Side-chain swaps in a minibinder for an AcrR family regulator

The target is an AcrR family transcriptional regulator from Promicromonospora sukumoe, possibly one domain of it: MAIDLFLRDGYEAVTVDQIASAAGLSPRSFFRYFTGKEAVFTHMIDDTGSGIAHRLEARPSDEGSWLALRRSFDEVIQMLDDPGRSLPMMRLIYDTPVLYGGHLRKQAQWNELLTAALTARLATTPSDDERLRAGALAAAAVSCFEYARLEWVARDGGRSVAELLDLAMGAVHPLPDR

The starting binder has 67 residues in three helices: SKEEEVMKIAAEIMEAIERERARIQRETGNADEPVKEILEEVLEELLSQGTPEAKRIAEIVLFHFQT

A model of the two together, with the target as the first chain:
Amino acid sequence: MAIDLFLRDGYEAVTVDQIASAAGLSPRSFFRYFTGKEAVFTHMIDDTGSGIAHRLEARPSDEGSWLALRRSFDEVIQMLDDPGRSLPMMRLIYDTPVLYGGHLRKQAQWNELLTAALTARLATTPSDDERLRAGALAAAAVSCFEYARLEWVARDGGRSVAELLDLAMGAVHPLPDR
Amino acid sequence: SKEEEVMKIAAEIMEAIERERARIQRETGNADEPVKEILEEVLEELLSQGTPEAKRIAEIVLFHFQT
Repeated sequence: MAIDLFLRDGYEAVTVDQIASAAGLSPRSFFRYFTGKEAVFTHMIDDTGSGIAHRLEARPSDEGSWLALRRSFDEVIQMLDDPGRSLPMMRLIYDTPVLYGGHLRKQAQWNELLTAALTARLATTPSDDERLRAGALAAAAVSCFEYARLEWVARDGGRSVAELLDLAMGAVHPLPDR
Repeated sequence: SKEEEVMKIAAEIMEAIERERARIQRETGNADEPVKEILEEVLEELLSQGTPEAKRIAEIVLFHFQT
């Protein structure tokens, strides 16, 4: 139904009303689909932007910044642990210009969110210098993760993203034993 | 193949959402909440179809916005 609407009208965005109308659903019928699944779905969708910062915030307060940043990627890494399913999806994103643009935007968003979360962890009243240091650490970690994902794709999933990330981040600054 | 068709449909859906995000951002300066609403409706519709193909498309779409 929604797929047919996208294909019929090309690549134009659709609204909630357009999807419901094309599916032949009244608002009451459409709302019925939300009651059991909505709670799970809302939670997953809410995590599309800020989840990485929440994971950094949840790290033990006595954990060093570089290790805490490394750990903040763990749930995204887990999404890549089955290359038979995830590698084609990652290739699609890299190979499709509009999607790659969205991927870069997400990395910029991660950098902003991780910088804010890390700044708050380092000081109660952060100075400009402390914000600069947090931003540099966050940017370095996000770049390491992107290099690890690019290498993972280049190796056709032959070595895990977690191992490649440990190698990339370890080249910048040592990671302590975990 | 079936997986190629699934990937193509998923890409078309994701591209449409990305273009709508860019338009809303230009017009209002805040695309975050509108895009979440669009994504919710698209994913719910896909999952309501109950087919393995629709589930795979939903997985690919969600993957893009989470990674």

The site is largely helical and hydrophobic. Binder helix 1 touches target I3, L92 and L99, while helix 2 lies along target F6, V16, I19 and I45. Helix 3 sets F63 among target L80, S86, M89, M90 and I93. Every structure and effect described here comes from computation, not measurement. Each trial makes one or more swaps in the running best, which at first is the starting binder.

Trial 1. Compared with the running best, E12F is computed to be strongly negative for binding. Binder E12, on helix 1, only grazes target L7, and the phenylalanine variant cannot be placed reliably on the target. So light a contact does not explain the loss.

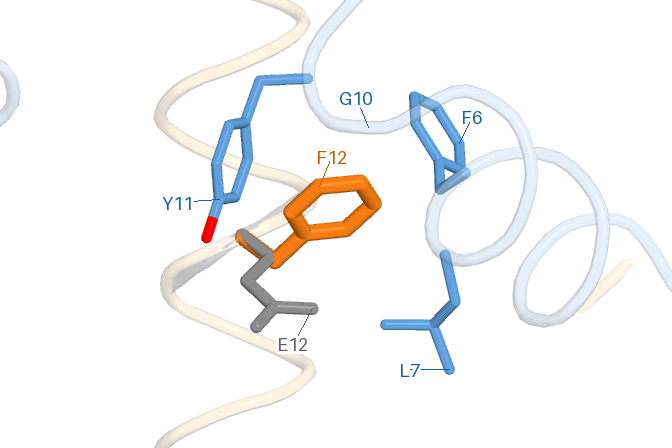
E12F near target F6, L7, G10 and Y11, with the old side chain gray, the new one orange and target residues blue. Each close-up shows one of several predicted models, with close polar atoms joined by dashes; the discussion ignores those that don't recur across predictions.

Trial 2. With E59Y introduced, predicted affinity falls sharply. Binder E59, on helix 3, just brushes target M89, whereas the tyrosine rests against both R85 and M89. The binder also moves, so the ring may gain its contacts at the expense of the overall fit.

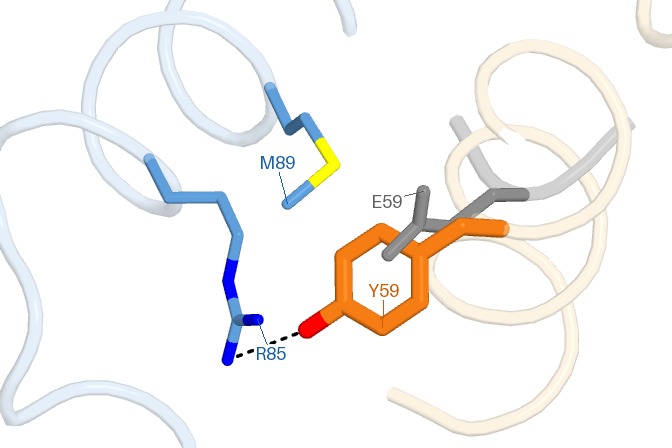
E59Y beside target R85 and M89.

Trial 3. With L46F+F63Y in place, modelled binding drops steeply. Binder L46 had rested on target I3, and F63 in the patch around target M90; the variant has no dependable bound arrangement. Extra bulk at 46 or a hydroxyl in greasy surroundings at 63 could be responsible, but the two cannot be separated.

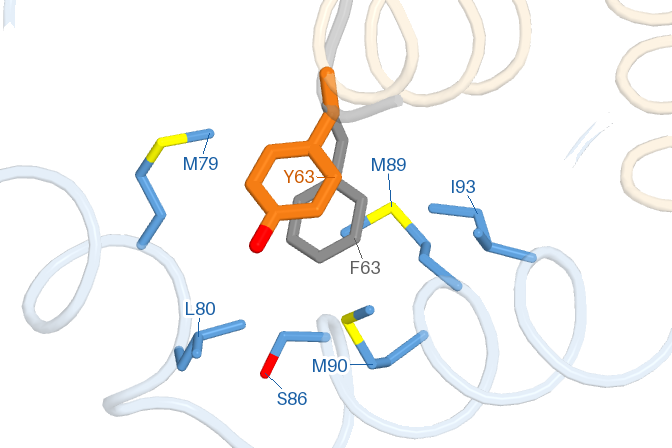
F63Y among target M79, L80, S86, M89, M90 and I93.

Trial 4. Against the running best, the E40R variant wins on predicted affinity. Both side chains lean from helix 2 onto target I45, but the binder repositions and its E18 gains a salt bridge to target R105. The benefit may come from that distant pairing. E40R is carried forward.

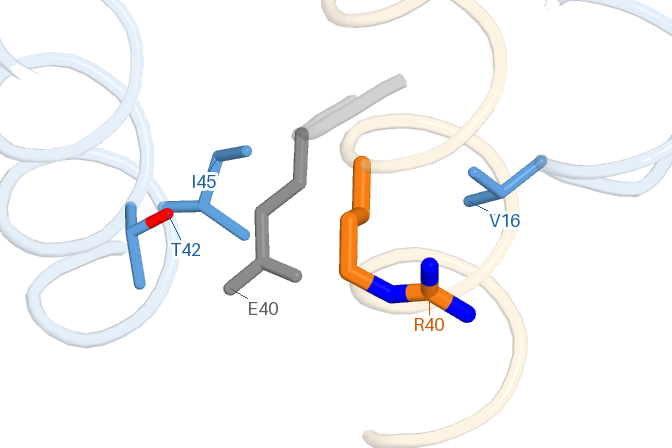
E40R with target V16, T42 and I45.

Trial 5. R21E appears to impair modelled binding severely. Binder R21, on helix 1, lies against target R105, so reversing its charge might be expected to replace repulsion with attraction. Instead the variant finds no reliable placement. The arginine's packing may matter, or another acid beside binder E18 may be unwelcome.

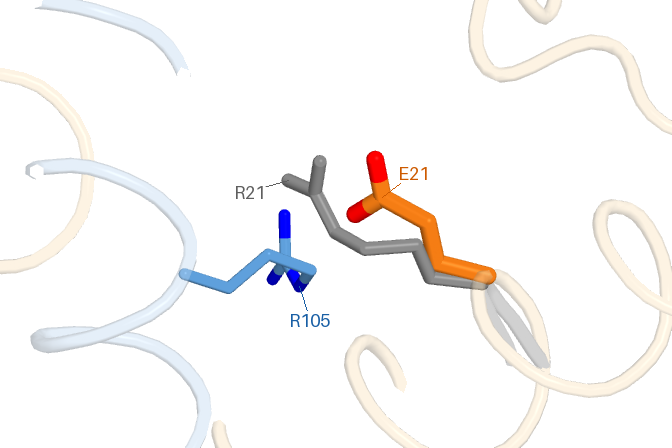
R21E next to target R105.

Trial 6. Set against the running best, M14A is computed to be positive for binding. The alanine on helix 1 keeps methionine's contact with target L99. As the binder resettles, its T67 gains a backbone hydrogen bond to target H103 and its L46 leaves target I3. A smaller side chain plausibly lets the helix seat better. M14A joins the running best.

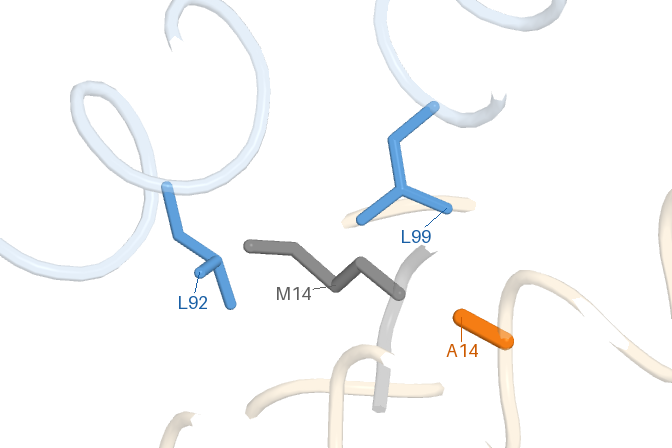
M14A with target L92 and L99.

Trial 7. Once Q49N+F63Q is introduced, expected affinity plunges. Binder Q49 has no lasting target contact, while F63 nestles among target M79, L80, M89, M90 and I93. No trustworthy complex emerges for the variant. A polar amide in that hydrophobic patch is the likelier cause, though neither swap is tested alone.

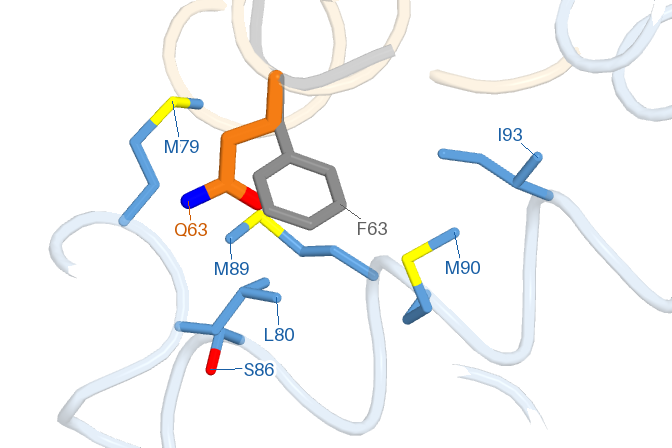
F63Q among target M79, L80, S86, M89, M90 and I93.

Trial 8. With H64Y in place, predicted binding falls. On helix 3, tyrosine keeps histidine's contacts with target I93 and L99, and trades G102 for packing and a backbone hydrogen bond at K106. However, binder F65 and T67 lose their backbone hydrogen bonds to target K106 and H103, suggesting that the larger ring displaces the binder's tail.

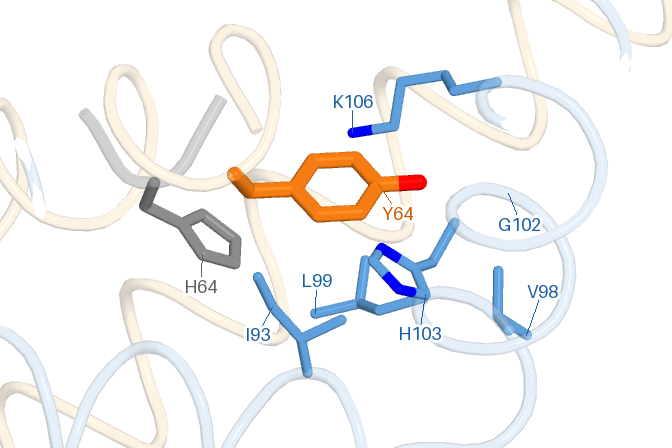
H64Y with target I93, L99, G102, H103 and K106.

Trial 9. The A11K variant roughly ties with the running best on computed affinity. Binder A11, on helix 1, touches target L92; lysine also reaches T96, and binder I38 picks up target Y11. The added contacts bring no clear benefit, and A11 stays.

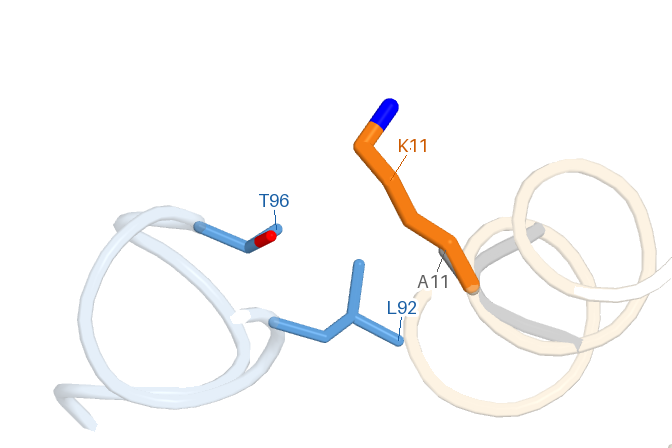
A11K beside target L92 and T96.

Trial 10. E59V appears to weaken predicted binding greatly. In the running best, binder E59 now forms a salt bridge with target R85 and lies against M89. Valine loses the bridge and scarcely reaches M89, while binder R56 lets go of both residues and F63 leaves target M79. Since tyrosine also fares badly here, the position seems to favor an acid.

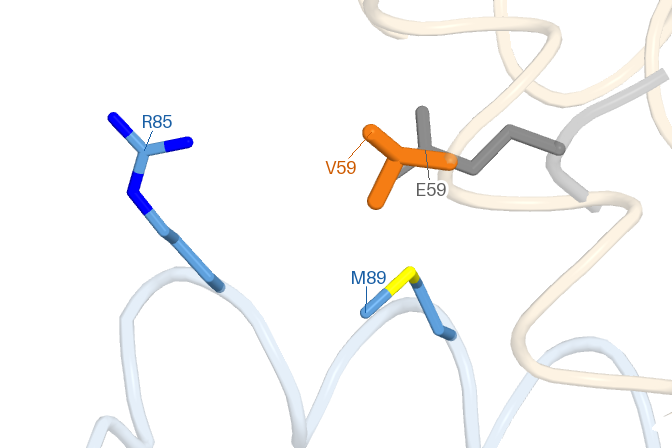
E59V beside target R85 and M89.

Trial 11. Relative to the running best, E20A+G50K is computed to be about flat for binding. Neither binder position, 20 on helix 1 or 50 in a loop, holds a steady target contact before or after, which fits the result. The pair is not kept.

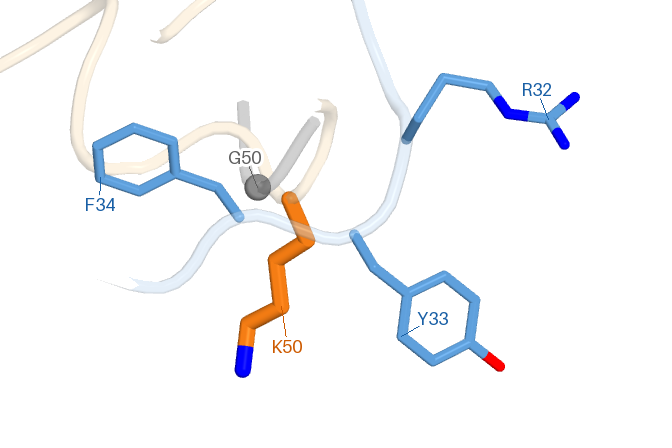
G50K with target R32, Y33 and F34.

Trial 12. With I57P introduced, modelled affinity falls a long way. Neither residue at binder position 57 has a stable target contact, yet the binder shifts and its H64 loses target G102. Proline lacks the backbone NH needed for helical hydrogen bonding, so it probably distorts helix 3.

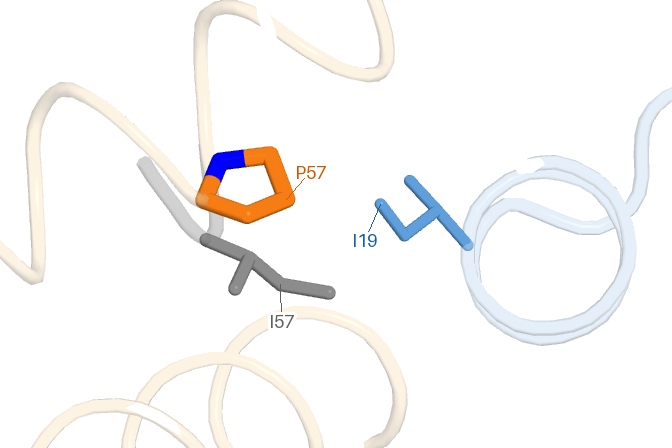
I57P with target I19.

Trial 13. With H64Y+Q66K in place, predicted binding stays about level. Binder Y64 behaves as in trial 8, and the same tail hydrogen bonds disappear. Binder K66 keeps glutamine's contact with target M79, adding hydrogen bonds to the backbone of target M44 and D46 and a backbone hydrogen bond with T48. These may offset the tyrosine's cost. Neither swap is kept.

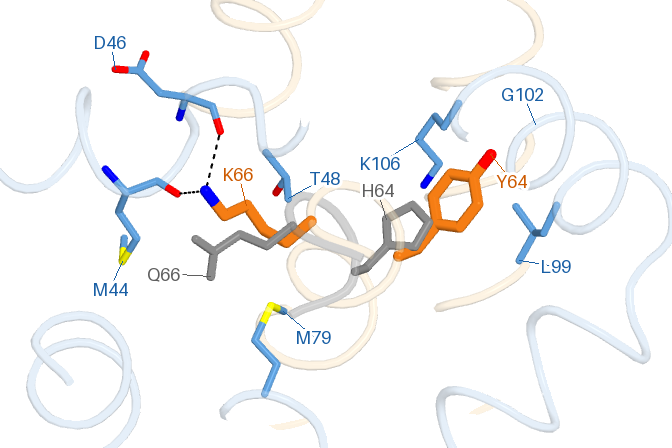
H64Y+Q66K with target M44, D46, T48, M79, L99, G102 and K106.

Trial 14. Against the running best, R56K+Q66L comes out about even on expected affinity. Binder R56 hydrogen-bonds to the backbone of target R85 and rests on M89, whereas lysine merely skims R85. Leucine at 66 keeps target M79 and adds M44, D47 and T48. Gains and losses may cancel, or both may be small. The running best is unchanged.

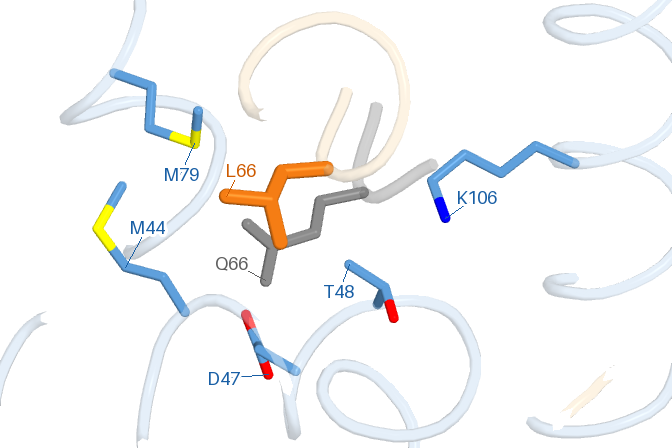
Q66L with target M44, D47, T48, M79 and K106.

Trial 15. L62E appears to do heavy damage to computed binding. Binder L62, on helix 3, sits against target M44; the glutamate meets target I45 instead as the binder moves. Placing a charge against these nonpolar residues probably strips it of water without supplying a partner.

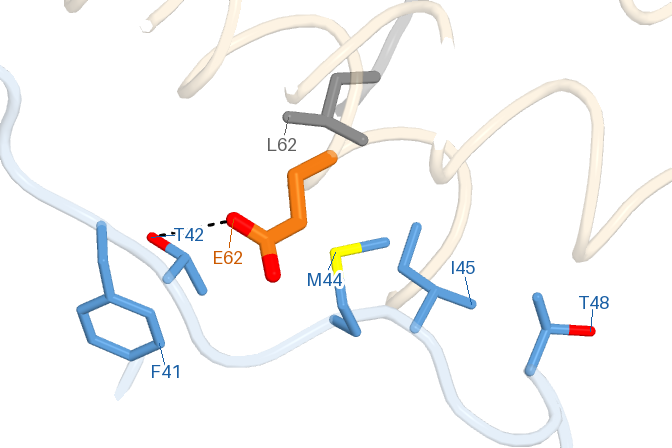
L62E with target F41, T42, M44, I45 and T48.

Trial 16. Compared with the running best, M7F+I9T is computed to be positive for binding. On helix 1, F7 keeps methionine's contacts with target P88 and L92 and adds M89, while position 9 has no steady contact either way. Binder I38 and E59 also gain packing against target Y11 and R85, respectively. The ring is a plausible contributor, but neither swap is isolated. Both are carried forward.

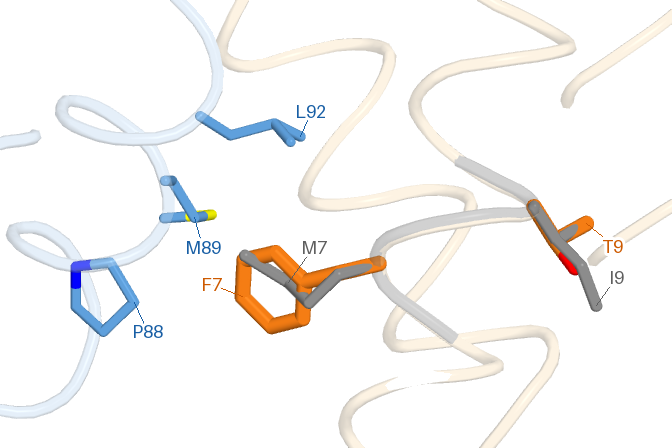
M7F+I9T with target P88, M89 and L92.

Trial 17. With L39Q introduced, predicted affinity declines. Binder L39, on helix 2, lightly touches target I45 and T48, and glutamine grazes only I45. Farther away, binder R56 and E59 lose packing against target M89 and R85, respectively. Leucine may help hold the binder's helices in position, since its own target contacts explain little.

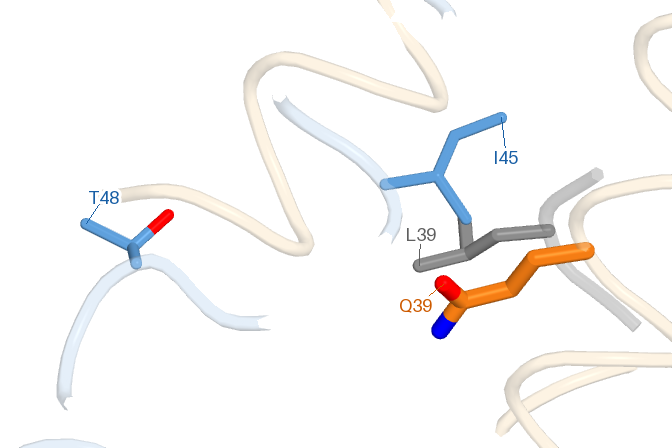
L39Q near target I45 and T48.

Trial 18. With K55R in place, modelled binding holds roughly steady. This helix 3 position stays positive and makes no persistent target contact. Binder A16, I38 and E59 lose packing against target F6, Y11 and R85, respectively, at no evident cost. K55 is retained.

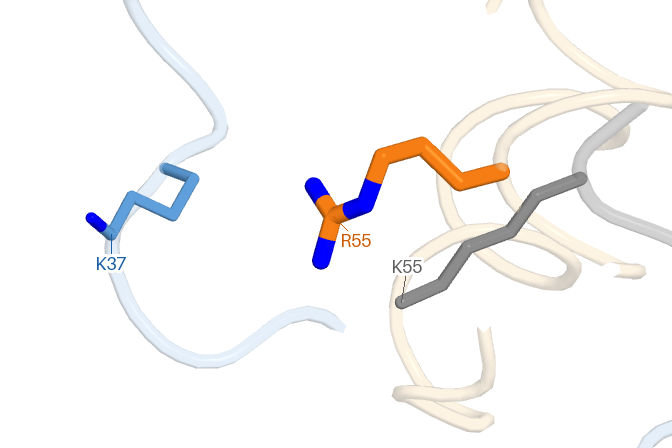
K55R with target K37.

The best design overall carries M7F+I9T+M14A+E40R, has a confidently modelled interface, and is predicted to bind far better than the start: SKEEEVFKTAAEIAEAIERERARIQRETGNADEPVKEILREVLEELLSQGTPEAKRIAEIVLFHFQT

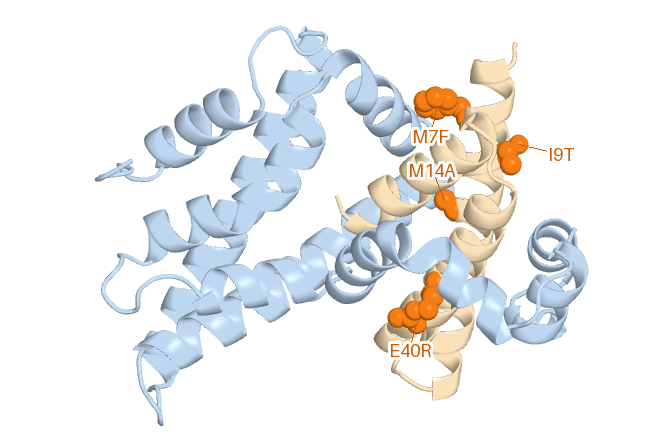
The whole final complex, with the target pale blue, the binder pale orange and the side chains of M7F+I9T+M14A+E40R as orange spheres.

For this target, the predictions favor a hydrophobic center with charged partners at its edge. Helix 3 supplies much of it: phenylalanine at 63 for target M79, L80, M89, M90 and I93, leucine at 62 for target F41 and M44, and glutamate at 59 for target R85. Histidine suits 64 better than tyrosine. On helix 1, they favor a small residue at 14 against target L99, and phenylalanine at 7 over target P88, M89 and L92, tested only alongside T9. Binder E18 pairs with target R105, and arginine is preferred to glutamate at binder positions 21 and 40.

The predictions argue against proline within helix 3, an acid at 62, glutamine at 39, phenylalanine at 12, and tyrosine or valine at 59. More polar residues at 63 also look risky, though they appear only in paired swaps. Extra contacts alone are not enough: each predicted gain comes with a shift in the binder's placement, so a swap is best judged across the whole interface.